This site on a bacterial DUF5615 domain-containing protein poses a problem of mixed chemistry. Nonpolar side chains from helix and strand lie close to charged ones, so a binder must cover greasy surface without stranding a charge away from water or a partner. The binder here is a 126-residue nanobody (VHH). All structures and binding outcomes are computed, and none has been checked by experiment.

Target: MASVGHDVVWAGDWPEDPGDEIILARAYDDRGILVTLDKDFGELAVFRGSPHCGILRLVDFRASQQAAVCVQVLRKHADELAAGAIITAEPGILRIRNPHHPPS

Starting design: EVQLLESGGGLVQAGDSLRLSCAASGRLFSSSAMGWFRQAPGKEREFVAAITSRNGNTYYADSVKGRFTISRDNAKNTVYLQMNSLKPEDTAIYYCAAARYFPKKFYGSIELYEYWGQGTQVTVSS

Predicted complex (target, then binder):
């Protein structure tokens, strides 16, 4: 991995959920990759143009698997995430949405 | 090249204090959360403490809270574990570890820690 660190921010760090926009802003201020268990996290805020340094969604993993999957994805894709990718990981499936997706 | 090197282990009596040190390479130290694990004979390696790189937040296993303190010295690229009120149950090989990616929800999960020292023995006699 690159020598430049990528901070990782857990979306559940707040005692009350302040909403996706506030969580994204805090992660962005830290240049941190946001990790969440919420498959829909940030969809509306990103659509509205909220900046971020990557979102990693862990979906349908057992609690015992979450740390390992999280680290495996980060070790391989941290640079893509830092560039603004959104990655959704499910058992057997990794979906990557890059910020400059080719035209459809 | 050695990236993590523990020192400061030894034989002490119950109730004594001991401070462990872990020297890290500058690249690893500045970008990583640092932690300590321990492994007693016949047991699995278990989490002891961790400290984050940016804001210095600390995390402890319940078994050591109030007795052990983790700290870091950024000028020396060194993390410390101050162990007070040592008990025979604290006897183990203590390993320094580093995690470049530290989602705090998983702070005690061994899977987060990519880099490991060779370990230093701490023995606490009754």
């Amino acid at each position: 991995m690159a020598s430049v660190g990528h901070d990782v921010v857990w979306a559940g760090d707040w005692p009350e959920d302040p909403g996706d926009e506030i969580i994204l802003a805090r992660a962005y201020d830290d240049r941190g990759i946001l990790v969440t268990l919420d498959k829909d996290f940030g969809e509306l805020a990103v659509f509205r143009g909220s900046p971020h340094c990557g979102i990693l969604r862990l979906v349908d993993f057992r609690a015992s698997q979450q740390a390992a999957v999280c680290v495996q994805v980060l070790r391989k894709h941290a640079d893509e995430l830092a560039a603004g990718a959104i990655i959704t990981a499910e058992p057997g499936i990794l979906r990557i949405r890059n910020p400059h997706h080719p035209p459809s | 090249e050695v990236q993590l090197l523990e020192s400061g282990g030894g034989l002490v009596q119950a109730g004594d204090s001991l401070r462990l040190s872990c020297a890290a390479s500058g690249r690893l130290f500045s970008s990583s959360a640092m932690g300590w694990f321990r492994q007693a004979p016949g047991k699995e390696r278990e989490f002891v403490a961790a400290i984050t790189s940016r804001n210095g937040n600390t995390y402890y296993a319940d078994s050591v809270k109030g007795r052990f303190t983790i700290s870091r010295d950024n000028a020396k690229n060194t993390v410390y574990l101050q162990m007070n009120s040592l008990k025979p149950e604290d006897t183990a090989i203590y390993y320094c570890a580093a995690a470049r990616y530290f989602p705090k929800k998983f702070y005690g999960s061994i899977e987060l820690y990519e880099y490991w020292g060779q370990g230093t023995q701490v023995t606490v006699s009754s």

Residues are numbered sequentially along each chain, without an antibody numbering scheme. The nanobody starts out touching the target mostly through CDR3, while its CDR2 residue R54 forms a salt bridge with target D7. Every edit is made in the binder, on the best design so far.

## Design 1: S30A

Binder S30, in CDR1, has no steady contact with the target. Per the model, binding after S30A moves neither up nor down relative to the starting design. Alanine makes no steady contact either, so the lost hydroxyl probably has no job at the interface. The edit is not kept.

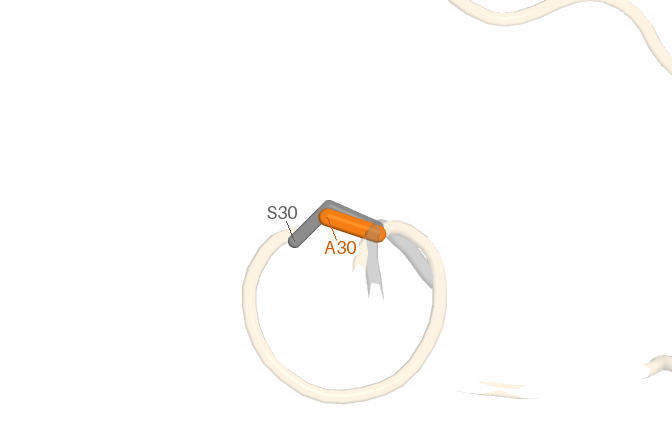
S30A, with no target residue near enough to draw; close-ups show the old side chain in gray, the new one in orange and target residues in blue. The close-ups each come from a single predicted structure, whose polar contacts are dashed; a bond that most other predictions lack is treated as absent in the text.

## Design 2: F106W

Binder F106, in CDR3, rests against the target's helical Q66, A67 and C70. With F106W, the nanobody is predicted to bind far more tightly. Tryptophan keeps those contacts and also reaches target strand residues V35 and L58. Its larger ring system likely fills nonpolar space between helix and strands that phenylalanine leaves open. This becomes the best design so far.

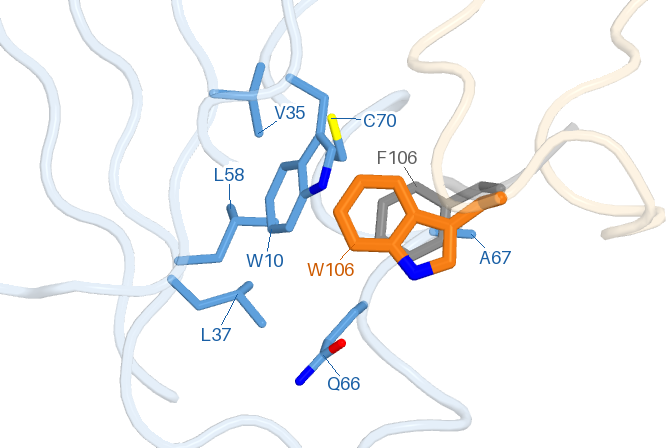
F106W among target W10, V35, L37, L58, Q66, A67 and C70.

## Design 3: K105R

Binder K105, in CDR3, lies against target W10. The predicted effect of K105R on binding, judged against the best design so far, is neutral. Arginine also lies against W10. Both side chains are long and positively charged, which can suit an aromatic neighbour, and they seem interchangeable here. Lysine stays.

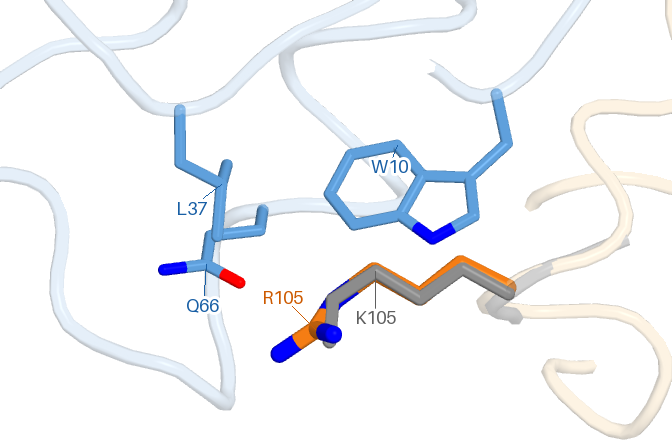
K105R near target W10, L37 and Q66.

## Design 4: P103V

Binder P103, in CDR3, contacts target V8 and C70. P103V gives what the model expects to be a better binder than the best design so far. Valine holds only V8, and elsewhere binder Y101 loses target V8 and binder L112 loses target V71. These losses do not explain the gain, though replacing proline may let the loop settle differently. P103V is carried forward with F106W.

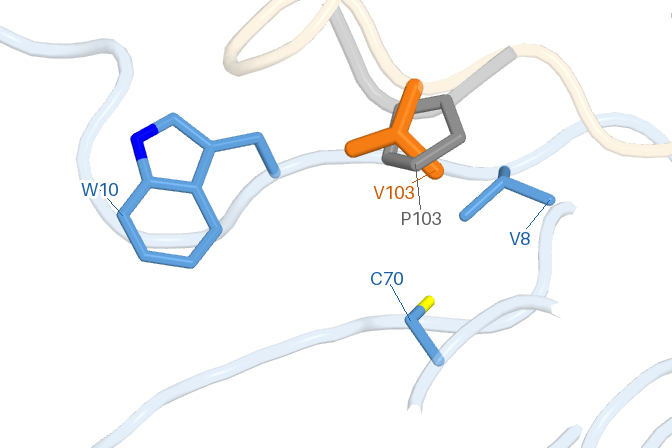
P103V beside target V8, W10 and C70.

## Design 5: W106F and E114M

Both positions are in CDR3. Binder W106 touches target V35, L58, Q66, A67 and C70, while binder E114 lies against target V71 and R75 and forms a salt bridge with R75. The pair of edits is predicted to be strongly affinity-reducing.

Phenylalanine picks up target W10 but gives up V35 and L58. Methionine stays against V71 and R75 but cannot form the salt bridge. A like-charge approach between binder R100 and target R75 also disappears, without rescuing the design. Design 2 makes the smaller ring a likely contributor, but the two edits' shares cannot be separated. Neither is kept.

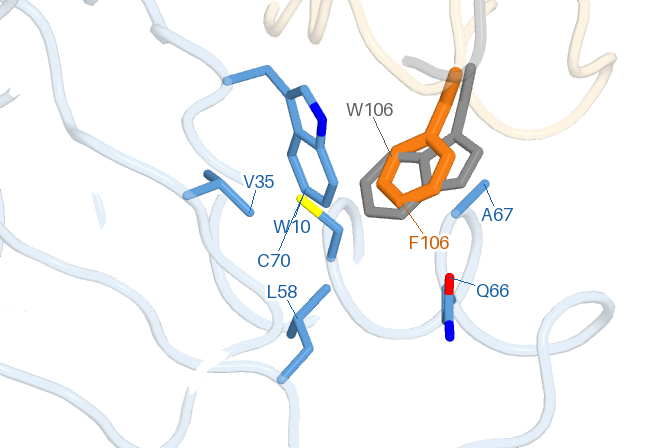
W106F with target W10, V35, L58, Q66, A67 and C70.

## Design 6: L28A and Y101F

Binder L28, in CDR1, has no steady target contact. Binder Y101, in CDR3, nestles against target H6, L74, R75 and A78. Per the model, binding after L28A and Y101F stays about level with the best design so far. A28 remains out of steady contact, and F101 keeps the tyrosine's partners and adds target V8. This suggests that the ring matters more than its hydroxyl, although the paired edit leaves room for offsetting effects. Both edits are dropped.

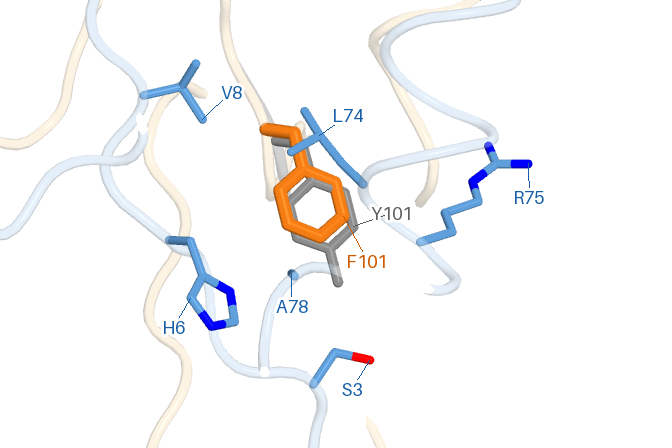
Y101F with target S3, H6, V8, L74, R75 and A78.

## Design 7: S31Q and K104T

Binder S31, in CDR1, touches target V4 and hydrogen-bonds to the backbone of target G5. Binder K104, in CDR3, lies against target D13 and forms a salt bridge with it. With S31Q and K104T, the nanobody is predicted to bind more tightly.

Glutamine only grazes target S3, V4 and G5, and threonine trades the salt bridge for a hydrogen bond to D13. Elsewhere, binder Y101 regains target V8 and binder W106 gains target L37. Better seating of these aromatic residues may outweigh the lost interactions, but neither edit can be credited alone. Both join F106W and P103V in the best design so far.

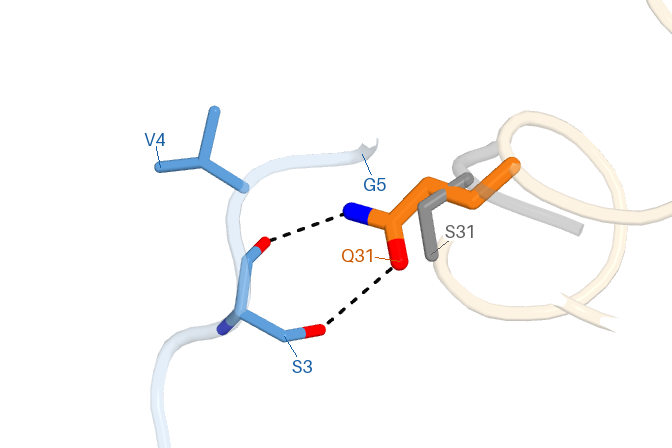
S31Q next to target S3, V4 and G5.

## Design 8: Y101K and F102Y

In CDR3, binder Y101 now contacts target H6, V8, L74, R75 and A78, while binder F102 just brushes V8. The predicted effect of Y101K and F102Y on binding is a large reduction. The model finds no reliable way to place this variant, so new contacts cannot be read. Lysine removes a ring from a largely nonpolar patch and may put positive charge near R75. That is a plausible cause, but F102Y could contribute too. Neither edit is kept.

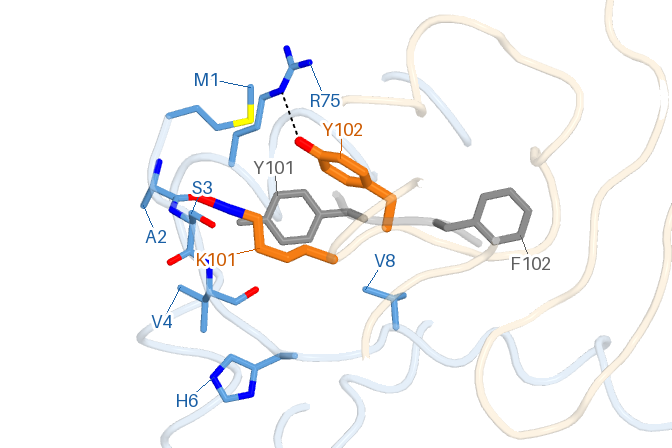
Y101K and F102Y with nearby target residues, including H6, V8 and R75.

## Design 9: R27K and E111T

Binder R27, in CDR1, lightly touches target S3, and binder E111, in CDR3, sits against target A67 and A68. R27K with E111T gives what is expected to be a poorer binder than the best design so far. K27 has no steady contact, and T111 keeps A68 but loses A67, although binder Q31 settles against target V4. The shorter threonine may cover the helix less well, but the loss cannot be assigned to either edit. Both are discarded.

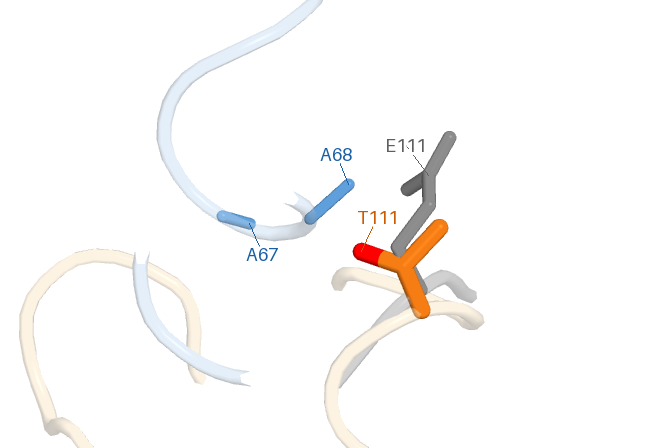
E111T against target A67 and A68.

## Design 10: F102R and L112S

Both CDR3 residues make only glancing contact, binder F102 with target V8 and binder L112 with target A67 and V71. F102R with L112S is computed to be strongly affinity-reducing. No dependable pose emerges, and such light contacts do little to explain so large a loss. One or both hydrophobic side chains may support the shape of CDR3 itself. The best design so far is unchanged.

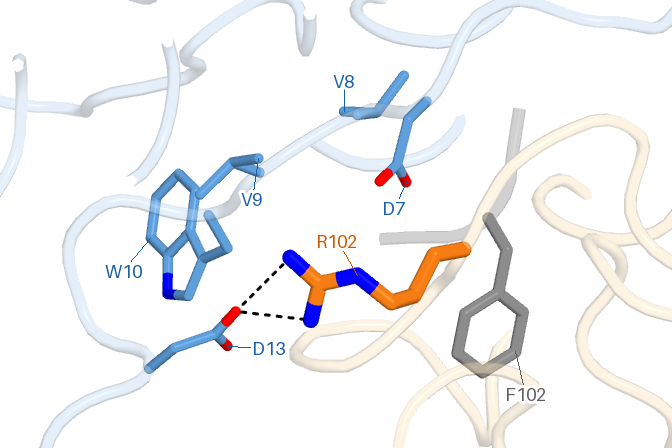
F102R near target D7, V8, V9, W10 and D13.

## Design 11: Y101R

Binder Y101 has its ring among target H6, V8, L74, R75 and A78. Per the model, binding after Y101R moves sharply downward from the best design so far. The variant's placement is too uncertain to give contacts. This time the edit stands alone, so position 101 is responsible. As with lysine in design 8, a flexible, positive side chain probably suits neither the nonpolar patch nor the neighbouring R75. Tyrosine stays.

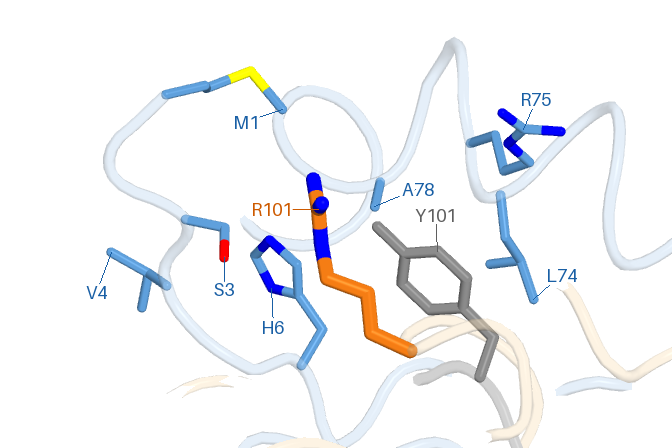
Y101R laid onto the earlier design's pose, with target residues including H6, L74, R75 and A78.

## Design 12: W106L

Binder W106 spans target V35, L37, L58, Q66, A67 and C70. With W106L, the nanobody is predicted to bind far more loosely, and the model cannot settle on a bound arrangement. Leucine is hydrophobic but much smaller. Taken with the results for phenylalanine, this suggests that the pocket needs tryptophan's size and broad, flat shape as well as its nonpolar character. The edit is not kept.

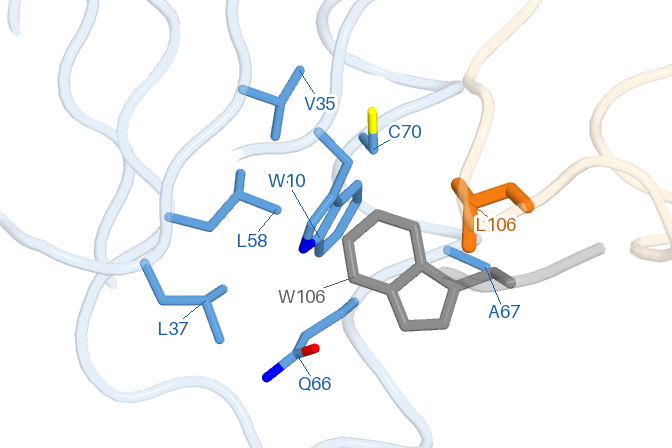
W106L among target W10, V35, L37, L58, Q66, A67 and C70.

## Design 13: Y101F

Binder Y101, bordered by target H6, V8, L74, R75 and A78, now changes to phenylalanine with no accompanying edit. The computed effect on binding, judged against the best design so far, is neutral. Phenylalanine keeps all the same neighbours, supporting the inference from design 6 that the ring does the work and the hydroxyl is dispensable. Tyrosine is retained.

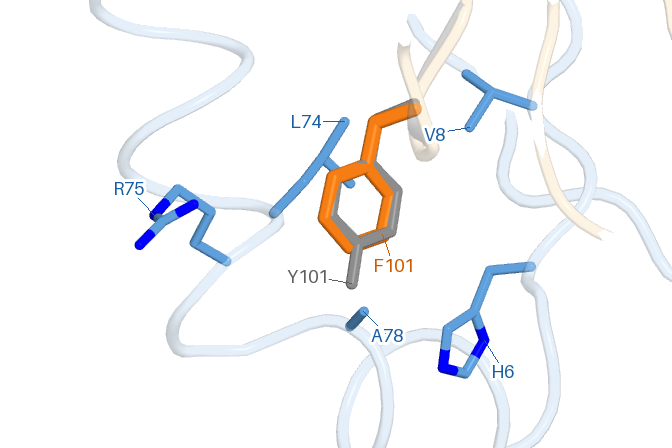
Y101F with target H6, V8, L74, R75 and A78.

## Design 14: E114N

Binder E114 rests on target V71 and pairs its charge with target R75. E114N yields a predicted poorer binder than the best design so far. Asparagine, shorter and uncharged, only skims R75 and loses both V71 and the salt bridge. Charge and reach may both matter. Methionine in design 5 keeps the reach without the charge, but its companion edit prevents a clean comparison. Glutamate stays.

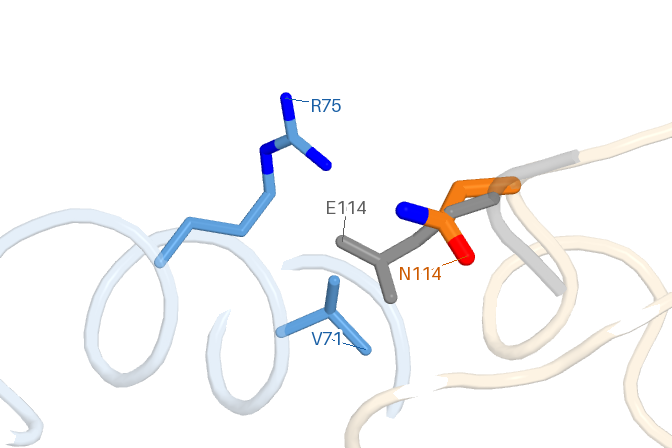
E114N beside target V71 and R75.

## Design 15: V103P

Binder V103 contacts target V8, and V103P restores the starting residue. The edit is classed as affinity-neutral in the prediction. Proline touches target V8 and C70, binder E111 gains a backbone hydrogen bond to target R75, and binder R100 no longer sits close to that like charge. These favorable-looking changes bring no clear gain. Valine's advantage in design 4 may depend on the surrounding sequence, which now includes S31Q and K104T. Valine is retained.

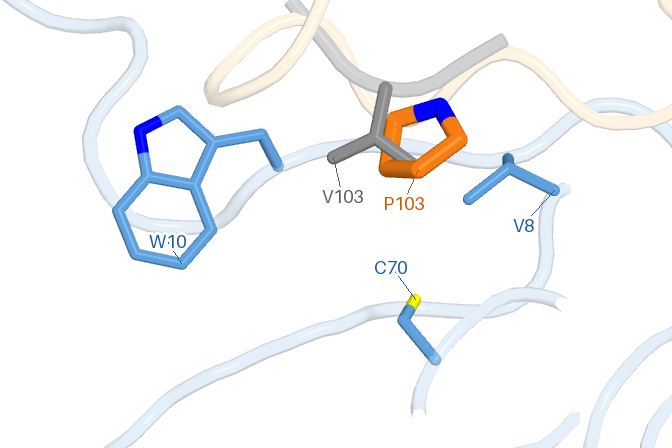
V103P beside target V8, W10 and C70.

## Design 16: K105M

Binder K105 now lies against target W10 and L37. Per the model, binding after K105M falls far below that of the best design so far. Methionine keeps W10 but loses L37. Arginine in design 3 is tolerated with W10 alone, albeit in an earlier background, so the missing positive charge is a plausible cause. A cation–π attraction to W10 would fit both results, but the contacts do not establish one. Lysine stays.

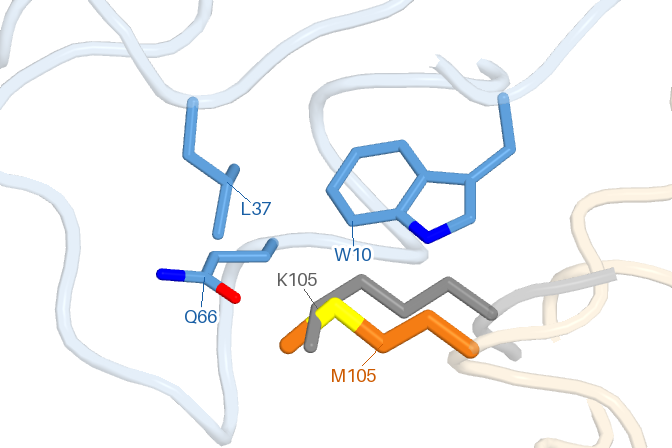
K105M near target W10, L37 and Q66.

## What this target wants

The overall best is design 7, which carries S31Q, P103V, K104T and F106W. It is predicted to bind far better than the starting design, with a confidently modelled interface.

Final design: EVQLLESGGGLVQAGDSLRLSCAASGRLFSQSAMGWFRQAPGKEREFVAAITSRNGNTYYADSVKGRFTISRDNAKNTVYLQMNSLKPEDTAIYYCAAARYFVTKWYGSIELYEYWGQGTQVTVSS

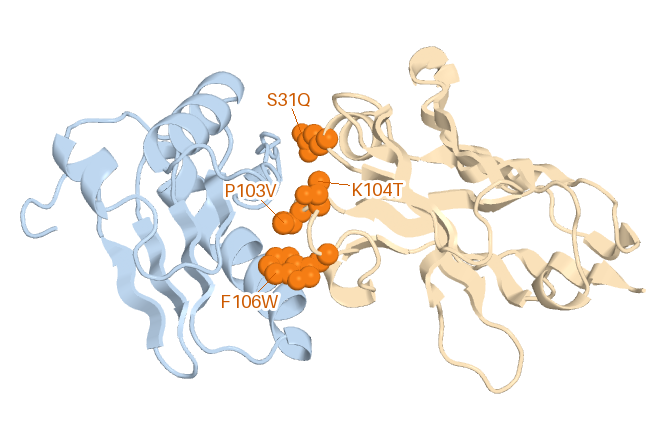
The final complex, with the target in pale blue, the binder in pale orange and side chains that differ from the start as orange spheres.

The predictions favor an interface carried by CDR3. They favor tryptophan at binder position 106, bridging target V35, L37 and L58 and the helix at Q66, A67 and C70. At binder 101 they favor an aromatic ring, tyrosine or phenylalanine, against target H6, V8, L74, R75 and A78. Binder 105 does best with a long positive side chain beside target W10, and binder 114 with glutamate paired to target R75.

There is more latitude at binder 103, where valine and proline perform alike in the final background. At binder 104, a threonine hydrogen bond to target D13 serves in place of a salt bridge, at least alongside Q31. Binder R54 keeps its salt bridge to target D7, but its importance is untested.

The predictions argue against a smaller side chain at 106, a positive charge at 101, methionine at 105 and a short neutral residue at 114. They also favor leaving binder F102, L112, R27 and E111 as they are, though these are only changed in pairs, so their individual roles remain uncertain.